A binder for the gp53-like domain-containing protein from Enterobacteriaceae has to cover a site made mostly of beta strands rich in aromatic and aliphatic side chains. Burying such a surface pays only if the shapes fit and any polar groups shut away from water find partners. The binder here is a helical miniprotein of 92 residues.

Target sequence: MSSFQSSASTSGYACLPSGIIFQWGLLTSSSKYNFNFPVVFPNKVFILIGMAHTTDTADVSFFSMVNGYAKNNSSAYLASVKVVQGDSQYHDRSIMWLAIGC

Starting binder: MSEFEELREELRELFRRVMRREGQPEREGDEFARVLASILEEAAKPNPNADKLREKAGELVEIAARMNGRALIEMMRELVEYVRRKEREANQ

Folding the sequences together gives this model.
Amino acid sequence: MSSFQSSASTSGYACLPSGIIFQWGLLTSSSKYNFNFPVVFPNKVFILIGMAHTTDTADVSFFSMVNGYAKNNSSAYLASVKVVQGDSQYHDRSIMWLAIGC
Amino acid sequence: MSEFEELREELRELFRRVMRREGQPEREGDEFARVLASILEEAAKPNPNADKLREKAGELVEIAARMNGRALIEMMRELVEYVRRKEREANQ
């Protein structure tokens, strides 16, 4: 964990004067993640983006996709899925995520 | 210029620098900045339109899905740093 980031490695949030909240983080060591946002969005989540985050590139015969959704204003589900020739299966991969709401 | 026009321009330049660094066309970064700024503008209104936000969020996801994965990750890292700076400025 401590060796992965030079710019934005830890989970966190920022509140803009407009009332908009950005939240972010890195999920590691699984293929499926149920997690809480650092803070509860008071009103709603507009966007949740999950990105497969790799520090190792051992196999280039497939690519990773991220599926998921915000379950409510405080929590979300994200999962990494390996896709090979149209078939998909869960695949252990770190996920960098960004959520925006108010 | 308006606060949101300034925000849009700042995001566009930020994302263009990332896309150039990653060897990618600037178009997807420009479009991401445009749609994101539009979302932030609508969300900041006293009575945001939920249907517009949903439509724009879908558009943003589609843009991200077309982007090179590494470039998208680097763009998001820079966005997080940008937002942290804006929060610090607002708290000073």

At the start, the binder's helix 2 lies against the target's Ile20, Phe22, Phe46 and Ile47, and helix 3 also meets Phe46 and Ile47. Helix 4 runs from the target's Met51 and His53 past Trp24 to Pro17. Each step makes several mutations in the parent, meaning the best design so far, and mutated positions always belong to the binder. All structures and binding outcomes here are computer predictions, not measurements.

Q: In step 1, does Glu28Asp + Met76Leu + Val83Leu increase predicted binding, decrease it or leave it unchanged?

A: It decreases sharply, and the variant has no reliable placement on the target. In the parent, Met76 rests on the target's Met51 and Val83 on its Phe22, while Glu28 has no lasting contact. Both leucines preserve hydrophobic character, so shape may matter, but no single mutation can be blamed.

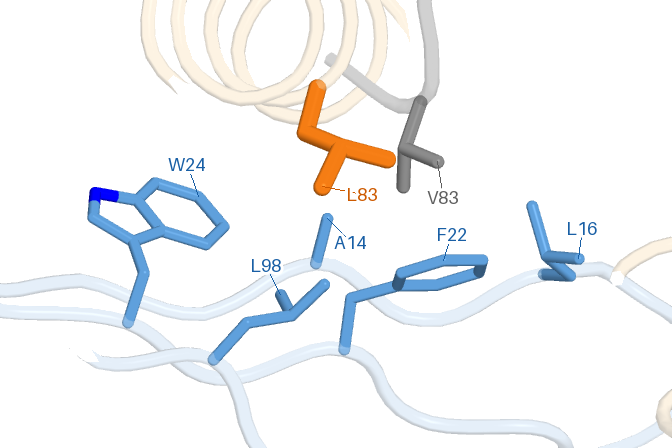
Val83Leu beside the target's Leu16, Phe22 and Trp24, with the old side chain gray, the new one orange and target residues blue. Here and below, any dashes link polar atoms that lie close in one sampled model; the text follows the consensus of the predictions, so the two can differ.

Q: Is Ala57Pro + Val80Ala, step 2, a predicted upgrade over the parent?

A: No, it is a large downgrade, with no dependable pose. Ala57 sits against the target's Ile47, and Val80 against its Ala8 and Trp24. Proline probably disturbs helix 3, while alanine offers less surface to the tryptophan ring.

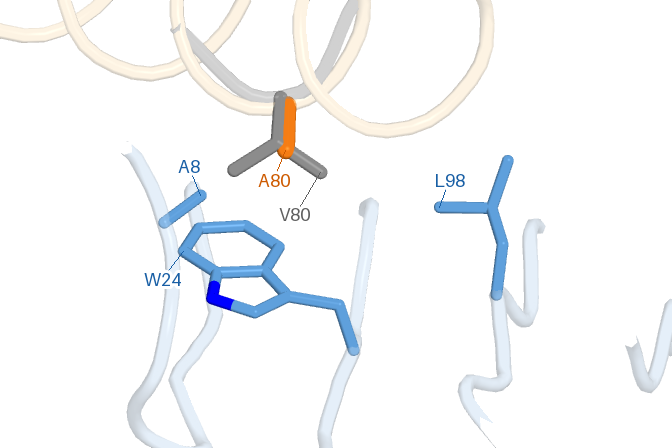
Val80Ala, overlaid on the parent's pose, near the target's Ala8, Trp24 and Leu98.

Q: What is the verdict on step 3, Leu72Phe + Arg77Ser + Val83Lys?

A: Unfavourable, with far weaker predicted binding and an uncertain pose. The parent's Leu72 touches the target's Met51, and Arg77 hydrogen-bonds to its His53. Serine is probably too short to keep that bond, and lysine at 83 brings a charge toward the target's nonpolar Phe22.

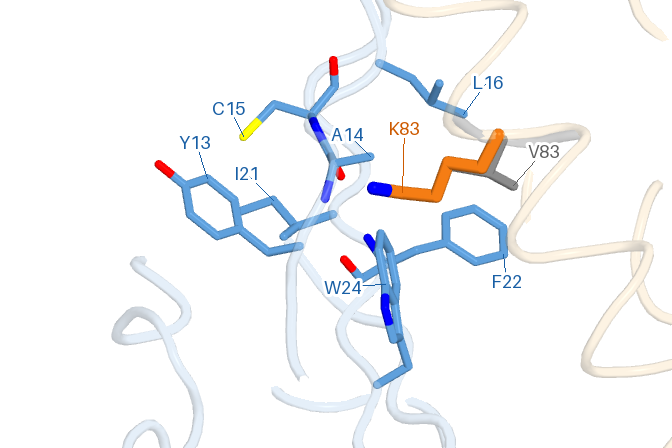
Val83Lys, overlaid on the parent's pose, near the target's Leu16, Phe22 and Trp24.

Q: Does step 4, Leu40Phe + Leu79Ile + Arg84Glu, damage predicted binding?

A: It does, badly, and no convincing complex forms. Leu40 and Leu79 both lean on the target's Phe22, where a ring or a shifted branch may fit poorly. Arg84 lies on the target's Trp24, and glutamate offers that ring a shorter chain of opposite charge.

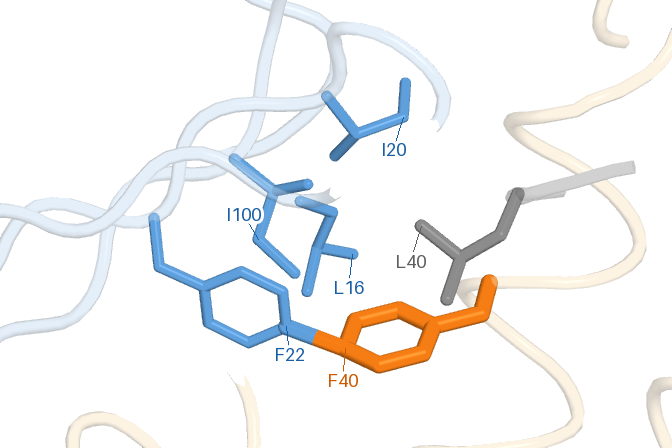
Leu40Phe among the target's Leu16, Ile20, Phe22 and Ile100.

Q: Is the binder predicted to be worse than its parent after step 5, Leu72Asp + Val83Met?

A: Yes, much worse, and its position on the target is unresolved. Aspartate replaces a leucine that covers the target's Met51, and burying a carboxylate there would be costly. Methionine remains nonpolar beside the target's Phe22, and its own effect is unknown.

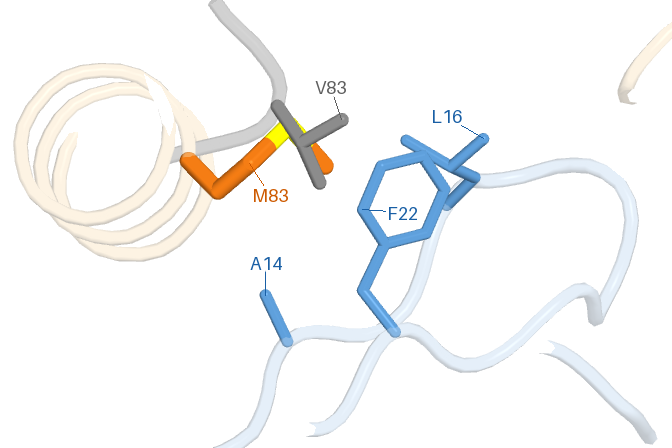
Val83Met beside the target's Ala14, Leu16 and Phe22.

Q: How would you classify predicted binding after step 6, Ala44Glu + Ile73Pro + Leu79Glu?

A: Greatly decreased, with no trustworthy pose. Ile73 contacts the target's Met51 and His53, and proline could deform helix 4 there. Glutamate at 79 puts a charge where leucine meets the target's Phe22. Ala44 only grazes the target's Ser18 and Ile20.

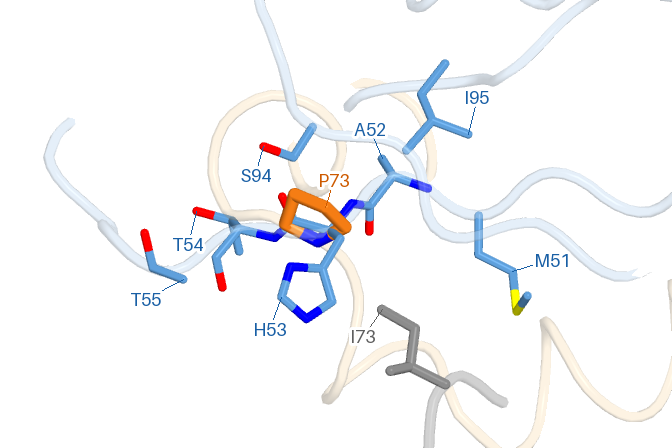
Ile73Pro, overlaid on the parent's pose, near the target's Met51, His53 and Thr54.

Q: Does step 7, Leu36Phe + Ile39Leu + Ala50Leu, count as a predicted upgrade?

A: No, it is a steep downgrade, and the binder finds no settled position. Ile39 rests on the target's Ile47, while Leu36 and Ala50 merely brush its Ile100 and Lys44. These modest contacts do not explain so large a loss.

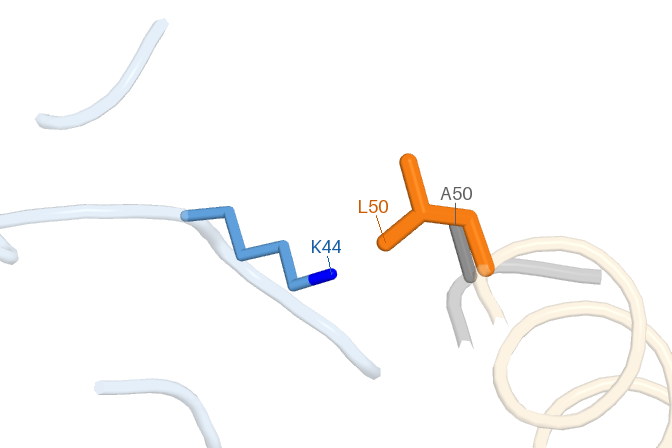
Ala50Leu, overlaid on the parent's pose, near the target's Lys44.

Q: What is the verdict on Leu40Phe + Ile73Phe + Val83Asn in step 8?

A: Unfavourable: predicted binding falls a long way and the pose is unreliable. The two rings may crowd the places where Leu40 meets the target's Ile20 and Phe22 and where Ile73 meets its Met51 and His53. Asparagine at 83 offers a polar amide to a nonpolar neighbour, the target's Phe22.

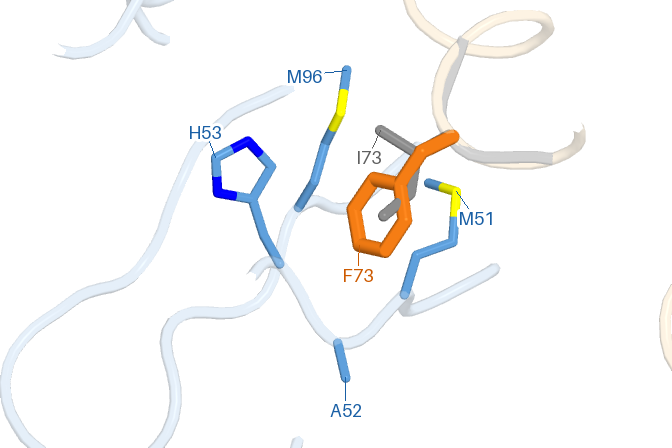
Ile73Phe, overlaid on the parent's pose, near the target's Met51, His53 and Met96.

Q: Does Ala57Arg + Val80Phe, step 9, harm predicted binding?

A: It does not; predicted binding improves, and this design becomes the parent. Arg57 keeps alanine's contact with the target's Ile47 and adds a hydrogen bond to the backbone of its Leu48. Arginine's long chain can lie over a nonpolar residue while its tip reaches a polar partner, which may be the advantage here. Phe80 stays on the target's Trp24 but leaves Ala8. The pose shifts, bringing the binder's Leu60 onto the target's Ile49 and breaking the bond from Arg77 to the target's His53. The two mutations share the credit.

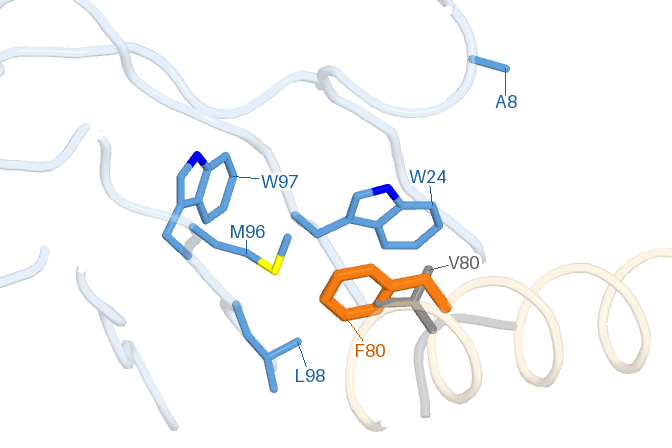
Val80Phe near the target's Ala8, Trp24, Met96 and Leu98.

Q: Does step 10, Leu40Phe + Ala43Trp, give a worse predicted binder than the parent?

A: Yes, far worse, with no credible pose. Leu40 now fits among the target's Ile20, Phe22 and Ile100, and Ala43 sits against its Phe46. Two larger side chains one helical turn apart probably overfill this space.

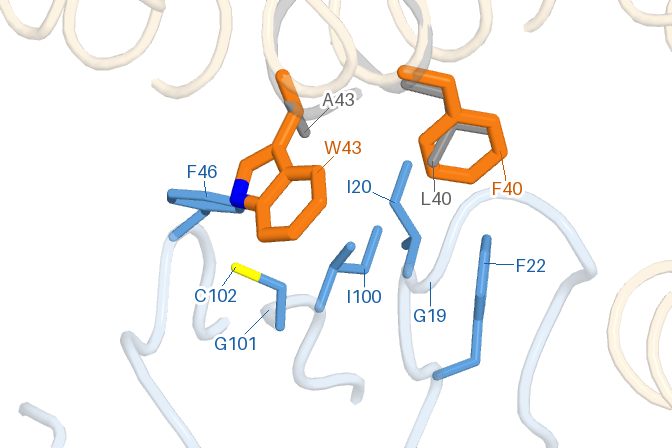
Ala43Trp + Leu40Phe, overlaid on the parent's pose, near the target's Ile20, Phe22, Phe46 and Ile100.

Q: Is predicted binding increased, decreased or unchanged by step 11, Ile39Phe + Arg84Phe?

A: Strongly decreased, and the complex is poorly defined. Ile39 contacts the target's Ile47, and Arg84 its Trp24. Rigid rings may fit where these chains lie only with difficulty, however hydrophobic the surface.

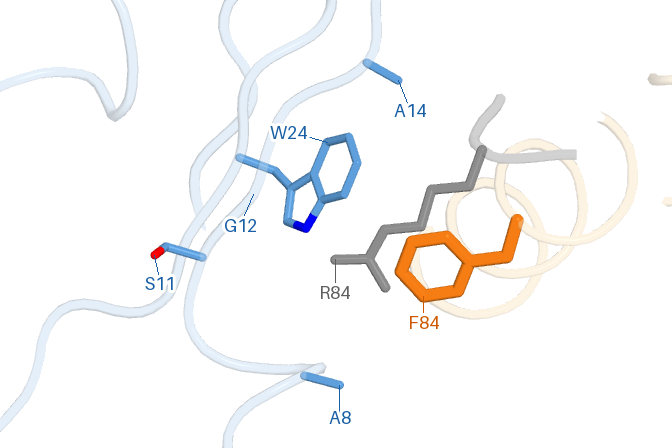
Arg84Phe, overlaid on the parent's pose, near the target's Ala8, Ala14 and Trp24.

Q: Is step 12, Pro48Lys + Arg84Ile + Glu87Lys, expected to be an upgrade?

A: No, it is a major downgrade that leaves the pose in doubt. Three contacts are disturbed together: the loop residue Pro48 on the target's Phe46, Arg84 on its Trp24, and Glu87's hydrogen bond to the backbone of its Cys15. Lysine cannot accept a hydrogen bond as glutamate can, which may contribute.

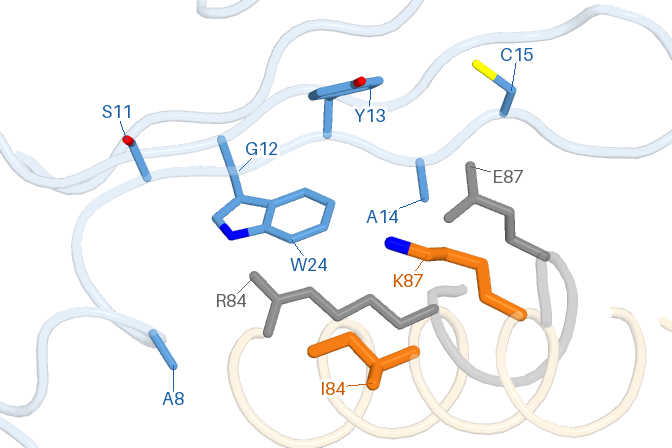
Glu87Lys + Arg84Ile, overlaid on the parent's pose, near the target's Ala14, Cys15 and Trp24.

Q: How does Arg77Tyr + Val83Lys fare in step 13?

A: Poorly, with much weaker predicted binding and no stable placement. Arg77 now only skims the target's Ser9, whereas Val83 nestles against its Leu16 and Phe22. As in step 3, a charge in that oily spot is the likelier cause, though it is not tested alone.

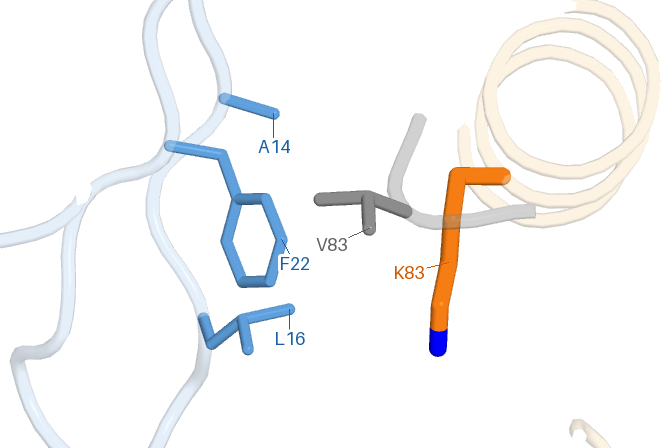
Val83Lys, overlaid on the parent's pose, near the target's Ala14, Leu16 and Phe22.

Q: Is predicted binding damaged by step 14, Gly69Pro + Glu87Pro?

A: It is, severely, and no clear pose emerges. Gly69 makes no persistent contact, but Glu87 touches the target's Ala14 and bonds to its Cys15 backbone. Proline's side chain cannot make that bond, and two prolines may distort helix 4.

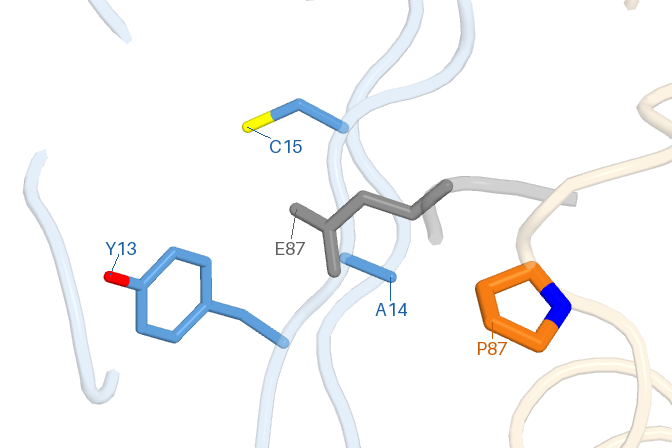
Glu87Pro, overlaid on the parent's pose, near the target's Tyr13, Ala14 and Cys15.

Q: After step 15, Leu40Ile + Phe80Ile + Arg84Lys, is the binder predicted to be worse?

A: No, it is predicted to bind better and becomes the new parent. Ile80 and Lys84 both stay on the target's Trp24, so position 80 needs no aromatic ring. Ile40 keeps the target's Phe22 but gives up Ile20 and Ile100. As the pose shifts, the binder's Ile73 meets the target's Met51, and Arg77 regains its bond to the target's His53. The mutated residues gain no partners, so the benefit may come from how helix 4 settles.

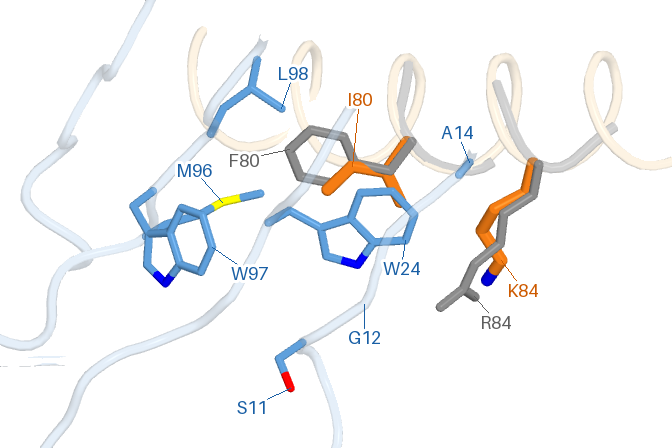
Phe80Ile + Arg84Lys near the target's Ala14, Trp24, Met96 and Leu98.

Q: Which way does predicted binding move in step 16, with Leu36Met + Arg57Asn + Leu72Phe?

A: It is essentially unchanged, and the parent is kept. Met36 reaches the target's Phe22 and Ile100, where leucine only brushed Ile100. Asn57 stays on the target's Ile47 and bonds to its Leu48 backbone, whereas this parent's arginine bonds to the Phe46 backbone. Phe72 remains on the target's Met51. Elsewhere, the binder's Ile40 and Ala43 gain the target's Ile20, and Met76 trades the target's Met51 for Leu98. Extra contacts evidently need not bring a predicted gain, and Leu72Phe, also present in step 3, can be tolerated.

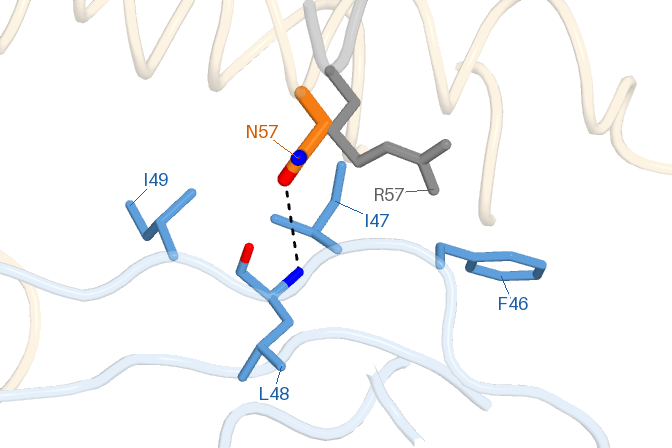
Arg57Asn beside the target's Phe46, Ile47, Leu48 and Ile49.

Q: Is Met76Tyr + Val83Leu + Glu87His, step 17, an upgrade in predicted binding?

A: Yes, and it takes over as the parent. Tyr76 keeps methionine's contacts with the target's Met51 and Met96, adds Trp97, and hydrogen-bonds to the backbone of its Gly25 and Trp97. Tyrosine seems well suited, with a ring for the nonpolar side chains and a hydroxyl for the backbone, though its effect is not isolated. Leu83 keeps the target's Phe22 and exchanges Leu16 for Trp24, so this mutation from step 1 works in different company. His87 preserves the bond to the target's Cys15 backbone.

The pose shifts again. The binder's Arg57 bonds to the target's Leu48 backbone and joins Val61 on the target's Ile49, while Ile73 and Arg77 let go of the target's Met51 and His53, respectively.

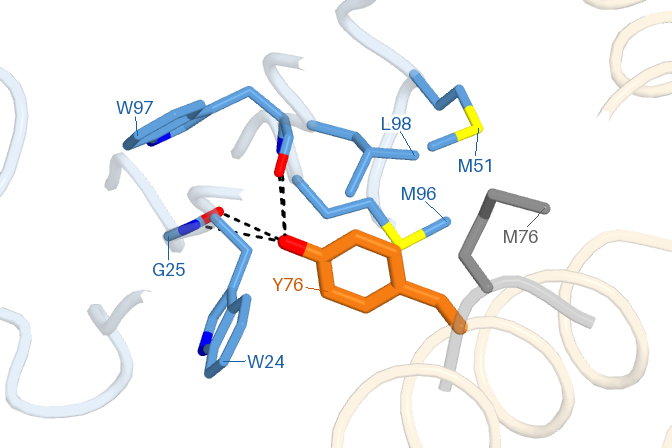
Met76Tyr among the target's Gly25, Met51, Met96 and Trp97.

Q: What is the verdict on step 18, Leu53Trp + His87Met?

A: Unfavourable, with far weaker predicted binding. Met87 still touches the target's Ala14 but loses both the packing and the hydrogen bond at its Cys15. Trp53 keeps leucine's contacts with the target's Phe46 and Ile47, yet the binder's Val61 and Ala64 come away from the target's Ile49 and Met51. The larger ring may prop helix 3 off the surface, and either loss could matter.

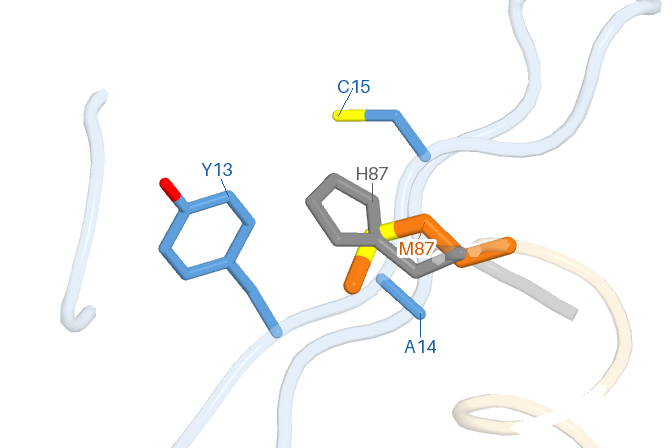
His87Met beside the target's Tyr13, Ala14 and Cys15.

Q: Does step 19, Leu36Lys + Pro48Val + Lys86Leu, hurt predicted binding?

A: It does, heavily, leaving no reliable pose. Leu36 now rests on the target's Phe22, an unpromising place for a charge. Valine lacks the rigidity of Pro48, which lies on the target's Phe46, and Lys86Leu alters a contact with its Leu16. Their separate effects are unknown.

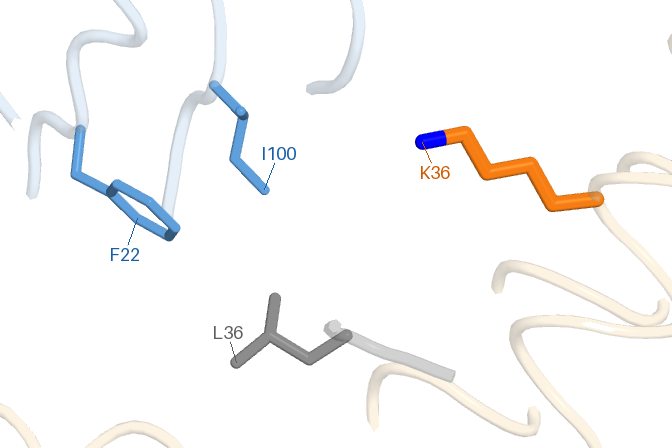
Leu36Lys, overlaid on the parent's pose, near the target's Phe22 and Ile100.

The best design overall comes from step 17 and carries Leu40Ile + Ala57Arg + Met76Tyr + Val80Ile + Val83Leu + Arg84Lys + Glu87His. It is predicted to bind far better than the starting design, with a confidently modelled interface.

Final binder: MSEFEELREELRELFRRVMRREGQPEREGDEFARVLASIIEEAAKPNPNADKLREKRGELVEIAARMNGRALIEMYRELIEYLKRKHREANQ

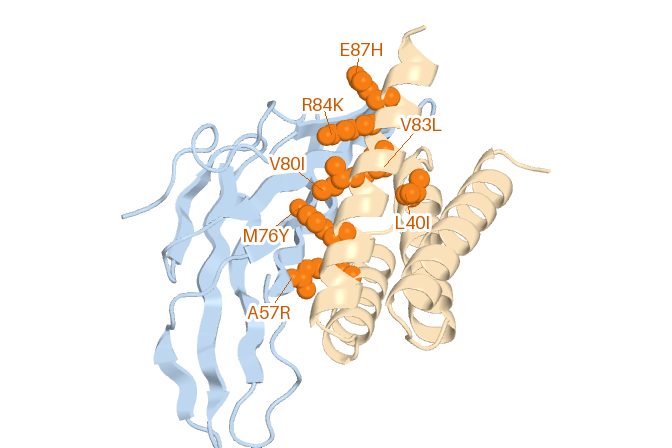
The whole final complex, with the target pale blue, the binder pale orange and side chains that differ from the start as orange spheres.

The predictions favor a binder that covers this target with moderately sized nonpolar side chains. Binder positions 36, 40 and 83 cover the target's Phe22, while Ile80, Leu83 and the long chain of Lys84 cover its Trp24. Ala43, Pro48 and Leu53 meet the target's Phe46, Leu60 and Val61 its Ile49, and Leu72 its Met51 and Met96.

They also favor polar groups that reach the target's backbone: tyrosine at binder position 76 for Gly25 and Trp97, arginine or asparagine at 57 for Leu48, and histidine or glutamate at 87 for Cys15.

The predictions disfavor designs with prolines introduced into helices, charges at binder positions 36, 72, 79 or 83, large rings at 39, 40, 43 or 53, or no hydrogen-bonding partner for the target's Cys15. Because every step combines mutations, these are patterns across designs, and no single substitution is established as the cause.